Computed interface changes in a two-helix minibinder against a cupin-family protein

The target is a quercetin dioxygenase-like cupin family protein from Bacteroidota.

Target sequence: MKQSKEFLLHKEIAVETVGNGVTRQIFGYNSQILLAKITFEKGSIGDVHQHPHVQTSYIESGKFEVMINNSKQILEKGDGFFVPGDTDHGVVCLEAGVIIDTFTPAREDFLK

Starting binder, 81 residues: SDEAIFNQVLTNLAENFLEKMMAAGRGLSKEELFDELFDIIYDQMQRYLKLTGMKVEDERLKELIRERIQEVYDRYMRENQ

Predicted structure:
Amino acid sequence: MKQSKEFLLHKEIAVETVGNGVTRQIFGYNSQILLAKITFEKGSIGDVHQHPHVQTSYIESGKFEVMINNSKQILEKGDGFFVPGDTDHGVVCLEAGVIIDTFTPAREDFLK
Amino acid sequence: SDEAIFNQVLTNLAENFLEKMMAAGRGLSKEELFDELFDIIYDQMQRYLKLTGMKVEDERLKELIRERIQEVYDRYMRENQ
């Protein structure tokens, strides 16, 4: 069973391109939980998708229009959102920024 | 409004990708540049429409993209000449 290091320094964490203008860094995890840092350029899009994992997210910086099922809300630094399992969601980056995503159980599909 | 956000996203994409392509220094003709920008922006705007549920007729979308690329290109050239 995979598990991350206890201390995760951003300079040592690989940056993976996951879309046009979207990158991801995988921070702490074990089988039960995973935290990821997602960085967006202005105008970039996190495609609508769903997964069985429950997700909680925090807007570290920037401004985003967030869609969850048929609801949408503009969120900015200091705001957050919650996605139950198997629920369509996606984001549009309005001002370049960072979203912190945490999943339970871990998004093992992110781990290679 | 939904229309205002759509226009903001379209403009942001055009500006961002134009800047990236100009910085890459590939020596593209204007026609080649516009074709590549169109392809990238069209793909992204289709994702935006799917995500938001917003309805825009496809030929209208293409027209809006071409117009925005021209506007952003003209502004870029004025500011960098």

Nothing here was tested at the bench: the structures are computed, and every effect on binding is a model's prediction.

The first round edits Asn12Asp/Lys50Arg. Asn12, in the binder's helix 1, packs against the target's Lys42 and hydrogen-bonds through its side chain to the backbone of target Leu94. Lys50, in helix 2, packs against target Val48. The pair scores far above the starting design and becomes the incumbent. Asp12 now forms a salt bridge with target Lys42, and Arg50 forms one with target Asp47. Two new pairings of opposite charge probably account for much of the gain, though the round cannot divide it between them.

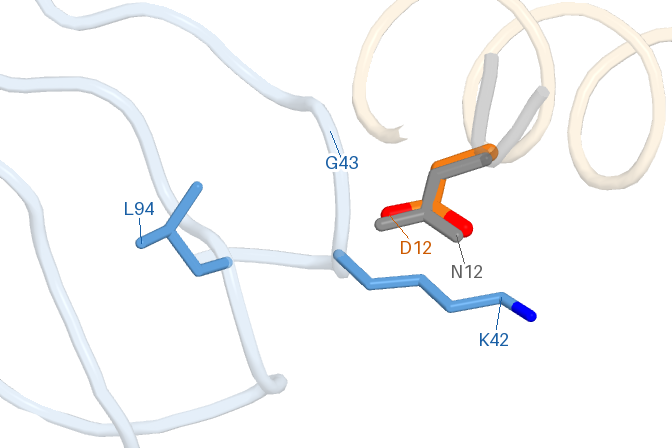
Close-up of Asn12Asp with target residues Lys42, Gly43 and Leu94; the old side chain is gray, the new one orange and the target blue. Throughout, dashed lines are the polar contacts of just the one model drawn; some don't hold up in repeat predictions, and the text doesn't count them.

The next round edits Asp12Ala/Leu51Met/Thr52Gly. Asp12 holds the salt bridge to target Lys42. Leu51, in helix 2, lies on target Val48, Met67, Gly90 and Val91, while Thr52 makes only slight contact with Glu65 and Met67. The combination is disfavored by the calculation, and the incumbent stands. Met51 actually touches more of the target, adding Ile45 and Val92, but Ala12 keeps only packing on Lys42. The lost charge pairing is a likely contributor.

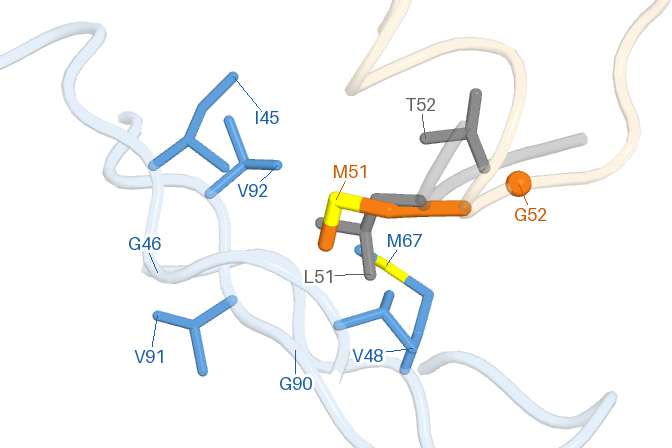
Close-up of Leu51Met and Thr52Gly with target residues Ile45, Gly46, Val48, Met67, Gly90, Val91 and Val92.

Helix 1 is edited next, with Ile5Leu/Leu13Tyr. Ile5 lightly touches target Glu65, Ile74 and Leu94, and Leu13 packs against target Gly43. The double edit scores far below the incumbent, which is retained. The model does not settle on a placement for this variant, so its contacts cannot be read and offer no explanation. Tyrosine is bulkier and more polar than leucine, which may matter at position 13, but this round does not isolate it.

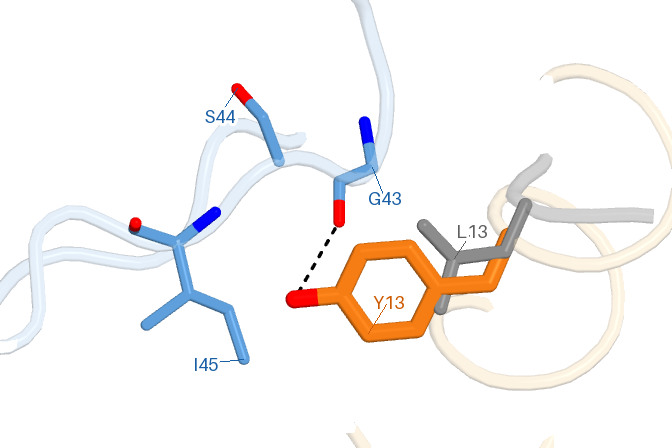
Close-up of Leu13Tyr with target residues Gly43, Ser44 and Ile45.

Ile5Val/Leu13Met/Phe17Arg follows, again in helix 1. Ile5 and Leu13 have the contacts just described, and Phe17 packs its aromatic ring against target Asn20. The modelled interface deteriorates severely, and the edits are dropped. Val5 still brushes Glu65 and Leu94, and Met13 packs on both Gly43 and Ile45. Arg17, however, makes only slight contact with Asn20, and the binder's Glu15 loses its salt bridge with target Lys42. Replacing an aromatic ring with a charged chain is a plausible cause, although three edits changed at once.

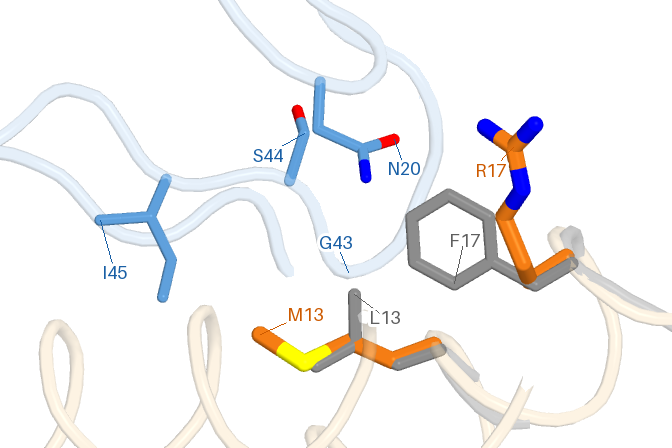
Close-up of Leu13Met and Phe17Arg with target residues Asn20, Gly43, Ser44 and Ile45.

The following round edits Lys20Ile/Ile40Lys. Lys20, in helix 1, forms a salt bridge with target Glu41; Ile40, in helix 2, only grazes target Asn20. The swap is strongly disfavored by the calculation, so the incumbent keeps both original residues. Neither Ile20 nor Lys40 holds a steady contact with the target. Ile20 cannot pair with the negative charge of Glu41, which probably explains part of the drop.

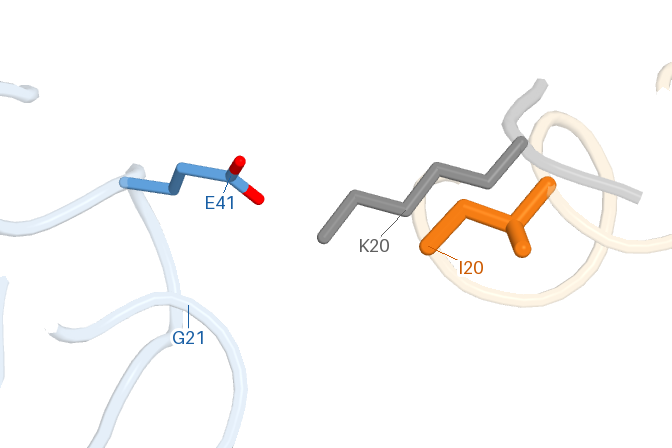
Close-up of Lys20Ile with target residues Gly21 and Glu41.

Helix 2 is the site of the next edits, Leu51Phe/Thr52Ser. In the incumbent, Leu51 packs on target Val48, Met67, Gly90 and Val91, with Thr52 slightly touching Glu65 and Met67. The pair scores above the incumbent and replaces it. Phe51 keeps all of the leucine's contacts and adds Glu65, Val66, Lys72 and Val92. Ser52 makes a hydrogen bond from its own backbone to target Lys72, and the binder's Arg47 regains packing on Ile45. The larger aromatic side chain likely suits this broad, mostly nonpolar patch, but the serine may contribute too.

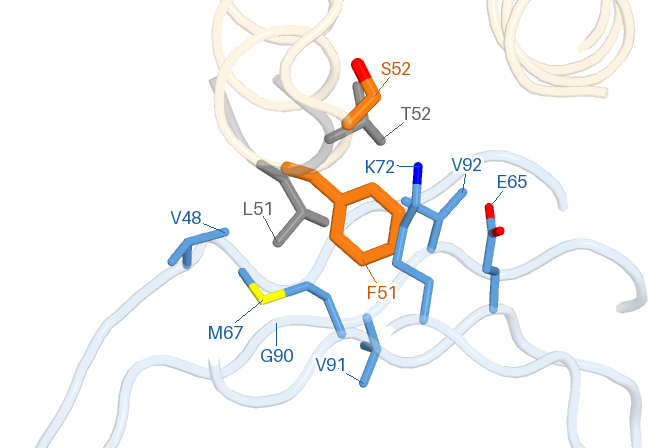
Close-up of Leu51Phe and Thr52Ser with target residues Val48, Glu65, Met67, Lys72, Gly90, Val91 and Val92.

Phe17His/Lys20Asn/Phe51Leu comes next. Phe17 packs on target Asn20, Lys20 pairs with target Glu41, and Phe51 covers the patch from Val48 to Val92 described in the previous round. This triple edit scores far below the incumbent and is not carried forward. Its placement on the target is unresolved in the model, so no new contacts can be described. By size and charge alone, all three positions give something up: a smaller ring at 17, no positive charge at 20 and less bulk at 51.

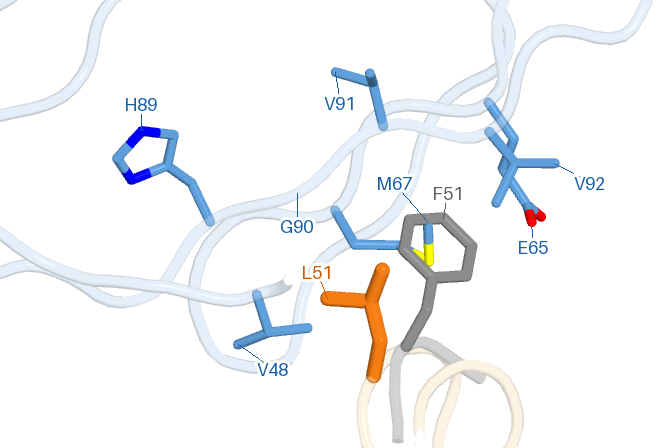
Close-up of Phe51Leu with target residues Val48, Glu65, Met67, His89, Gly90, Val91 and Val92.

The next three edits, Ile5Lys/Gln8Leu/Asp12Met, all lie in helix 1. Ile5 slightly touches target Glu65 and Leu94, Gln8 hydrogen-bonds through its side chain to the backbone of Leu94, and Asp12 pairs with Lys42. The score is essentially level with the incumbent's, and the incumbent is kept. Lys5 gains a salt bridge with Glu65, while Met12 packs on Lys42, Gly43 and Leu94. Against that, Leu8 has no steady contact, and the salt bridges from Asp12 to Lys42 and from the binder's Asp2 to target Lys72 disappear. Gains and losses of charge pairing may roughly cancel.

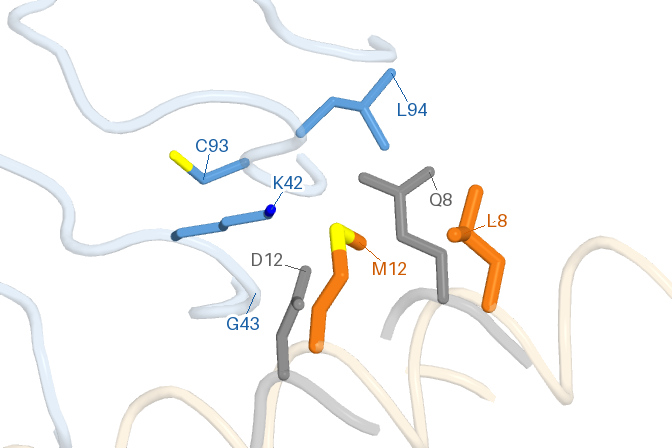
Close-up of Gln8Leu and Asp12Met with target residues Lys42, Gly43, Cys93 and Leu94.

Ile40Leu/Arg47Lys/Tyr48Phe now changes helix 2. Ile40 has no steady target contact, Arg47 packs on target Ile45 and Asp47 and forms a salt bridge with that aspartate, and Tyr48 packs on target Val92. The modelled interface improves, and this variant takes over as the incumbent. Leu40 remains without steady contact, Lys47 keeps the packing but not the salt bridge, and Phe48 still packs on Val92. These contacts do not explain the gain. Phenylalanine is less polar than tyrosine, which may fit beside a valine, but that edit is not isolated.

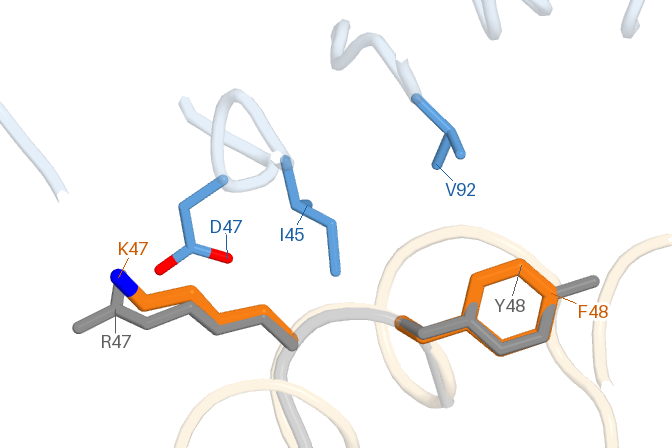
Close-up of Arg47Lys and Tyr48Phe with target residues Ile45, Asp47 and Val92.

Asp12Leu/Gln44His is next. Asp12 packs on target Lys42 and Gly43 and pairs with the lysine's charge; Gln44, in helix 2, packs on target Asn20. The calculation places the variant below the incumbent, which remains unchanged. Leu12 adds packing on Leu94, and His44 adds a side-chain hydrogen bond to the backbone of Asn20 along with packing on Ser44 and Ile45. Even so, the Asp12 salt bridge is gone, as is Gln8's hydrogen bond to Leu94. The extra contacts apparently do not make up for the lost polar ones.

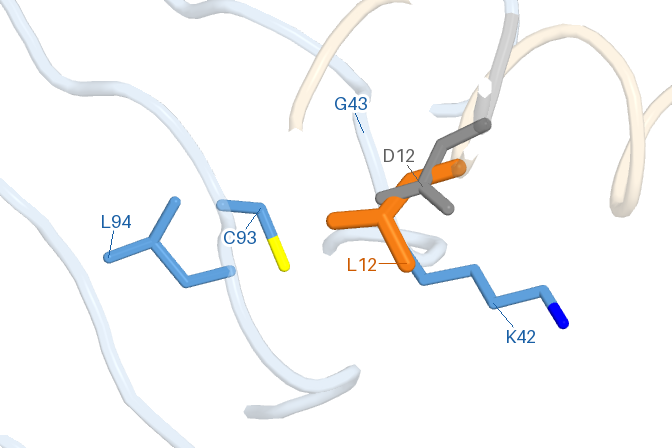
Close-up of Asp12Leu with target residues Lys42, Gly43, Cys93 and Leu94.

Another round edits Lys20Ile/Lys47Leu. Lys20 carries the salt bridge to target Glu41, and Lys47 packs on target Ile45 and Asp47. The result is disfavored, and both lysines stay. Ile20 again finds no steady contact, whereas Leu47 packs on the same two residues as the lysine did. Losing positive charge near Glu41, and perhaps near Asp47, is the simplest reading.

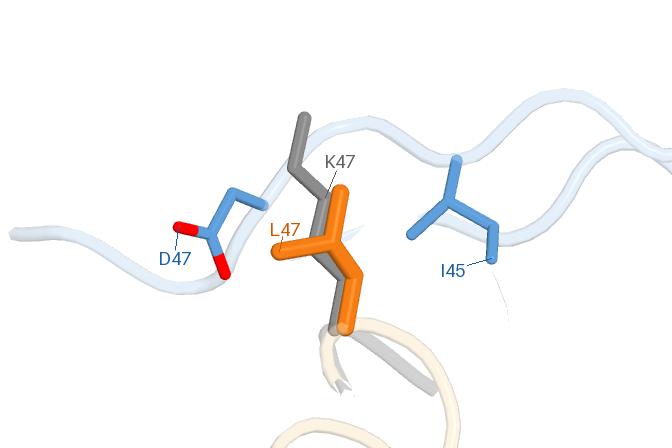
Close-up of Lys47Leu with target residues Ile45 and Asp47.

Leu13Tyr/Arg50Val touches both helices. Leu13 makes slight contact with target Asn20 and Gly43, and Arg50 forms a salt bridge with target Asp47. The variant falls far below the incumbent in score and is set aside. Tyr13 packs on Gly43 and Ser44, and Val50 packs on Val48. The binder's Gln44 leaves Asn20 for Ile45 and the backbone of Gly43, while Lys47 picks up a salt bridge with Asp47. Since that charge pairing is partly replaced, the shift around bulky Tyr13 may matter as well.

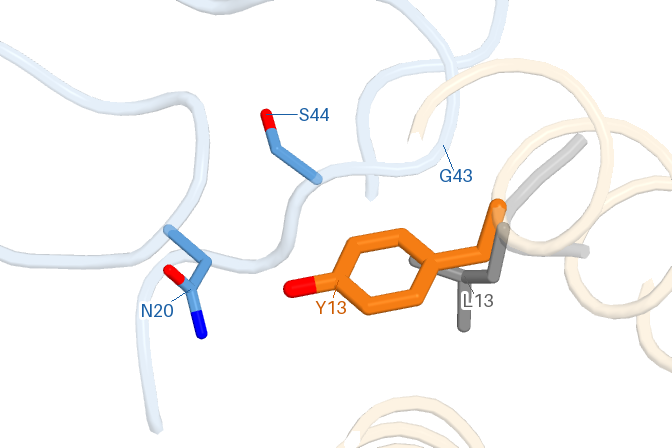
Close-up of Leu13Tyr with target residues Asn20, Gly43 and Ser44.

Asp12Gln/Leu13Tyr/Lys47Arg revisits three positions. Asp12 is paired with target Lys42, Leu13 lightly touches Asn20 and Gly43, and Lys47 packs on Ile45 and Asp47. The modelled interface deteriorates sharply, leaving the incumbent in place. No dependable placement emerges for the variant, so the contacts cannot say why. Gln12 does lack the charge that pairs with Lys42, a possible factor among three.

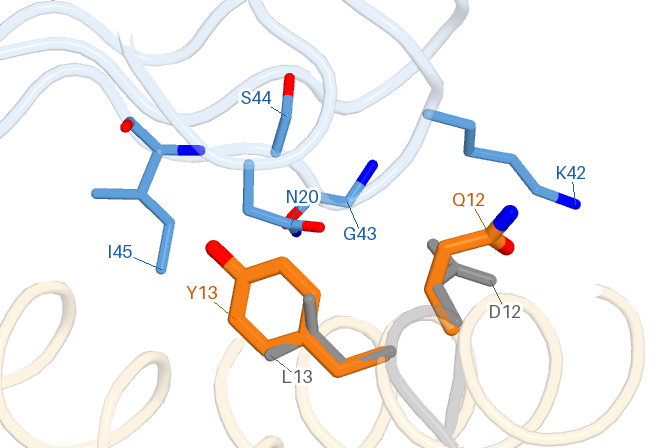
Asp12Gln and Leu13Tyr, with the variant laid onto the earlier design's pose, beside target residues Asn20, Lys42, Gly43, Ser44 and Ile45.

Val9Thr/Lys47Gln makes two side chains uncharged and polar. Val9, in helix 1, lightly touches target Gly43, Ile45 and Val92; Lys47 packs on Ile45 and Asp47. The double edit scores below the incumbent and is not adopted. Thr9 and Gln47 keep the same contacts as their predecessors, but the binder's Phe51 loses its packing on Val48. Threonine's polarity near nonpolar residues, or the missing charge near Asp47, could contribute.

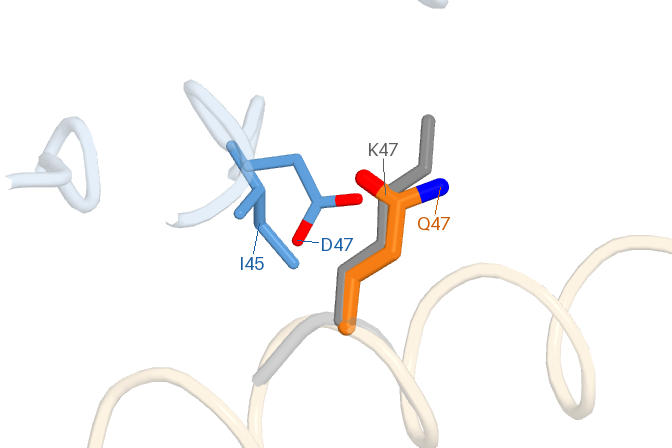
Close-up of Lys47Gln with target residues Ile45 and Asp47.

Phe51Tyr/Ser52Trp alters neighbors in helix 2. Phe51 spans target Val48, Glu65, Val66, Met67, Lys72, Gly90, Val91 and Val92, and Ser52 makes its backbone hydrogen bond to Lys72. The calculation strongly disfavors the change, and the incumbent persists. Trp52 packs on Glu65, Met67, Lys72, Val91 and Val92 and hydrogen-bonds to Glu65, while Tyr51 packs on Ile45, Asp47 and Val48 instead. Lys47 loses its packing, and Arg50 its salt bridge with Asp47. The large tryptophan probably takes over the patch at its neighbors' expense.

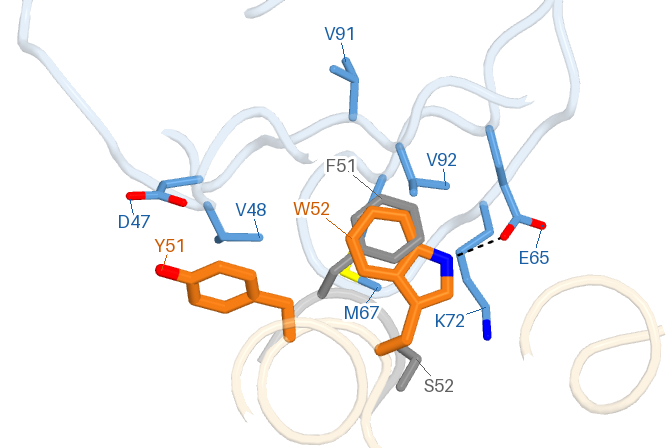
Close-up of Phe51Tyr and Ser52Trp with target residues Asp47, Val48, Glu65, Met67, Lys72, Val91 and Val92.

Asp2Glu/Lys20Met/Phe48Val spans both helices. Asp2, in helix 1, forms a salt bridge with target Lys72 despite lying near the like-charged Glu65; Lys20 pairs with Glu41, and Phe48 packs on Val92. The triple edit scores far below the incumbent, which is unchanged. Glu2 packs on Lys72 without the salt bridge, Met20 has no steady contact, and Val48 packs on Ile45 rather than Val92. Two lost charge pairings and a smaller nonpolar side chain all point the same way, with no means of ranking them.

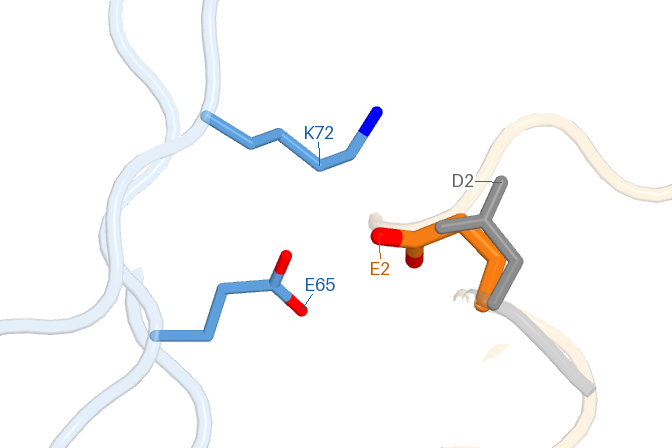
Close-up of Asp2Glu with target residues Glu65 and Lys72.

The best design overall is therefore the one from the Ile40Leu/Arg47Lys/Tyr48Phe round, which scores far above the start. It differs from the starting binder by Asn12Asp, Ile40Leu, Arg47Lys, Tyr48Phe, Lys50Arg, Leu51Phe and Thr52Ser.

Final binder: SDEAIFNQVLTDLAENFLEKMMAAGRGLSKEELFDELFDLIYDQMQKFLRFSGMKVEDERLKELIRERIQEVYDRYMRENQ

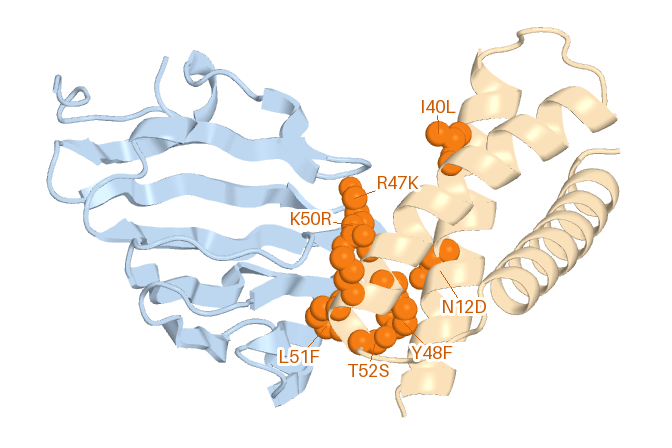
The whole final complex, with the target pale blue, the binder pale orange and the side chains that differ from the start shown as orange spheres.

Taken together, the predictions favor a binder that matches this target's charges around a nonpolar center. At position 51, a large aromatic side chain suits the patch formed by Val48, Met67, Gly90, Val91 and Val92; phenylalanine is favored, with a small residue beside it at 52. Position 48 appears to want a nonpolar aromatic ring against Val92. Around that center, acids at 2 and 12 answer Lys72 and Lys42, while Lys20 and Arg50 answer Glu41 and Asp47. Every round that removes Lys20 scores lower, always alongside other edits. Position 12 is less strict, since methionine holds level when Lys5 adds a pairing with Glu65. Position 47 favors lysine over leucine or glutamine, though never in isolation. Phe17 is best left as an aromatic ring on Asn20, and Leu13 is best left alone: tyrosine there accompanies a large predicted loss every time. The main things to avoid are uncharged replacements at the charge-pairing positions and a bulky residue at 52, and more contacts alone do not ensure a better predicted interface.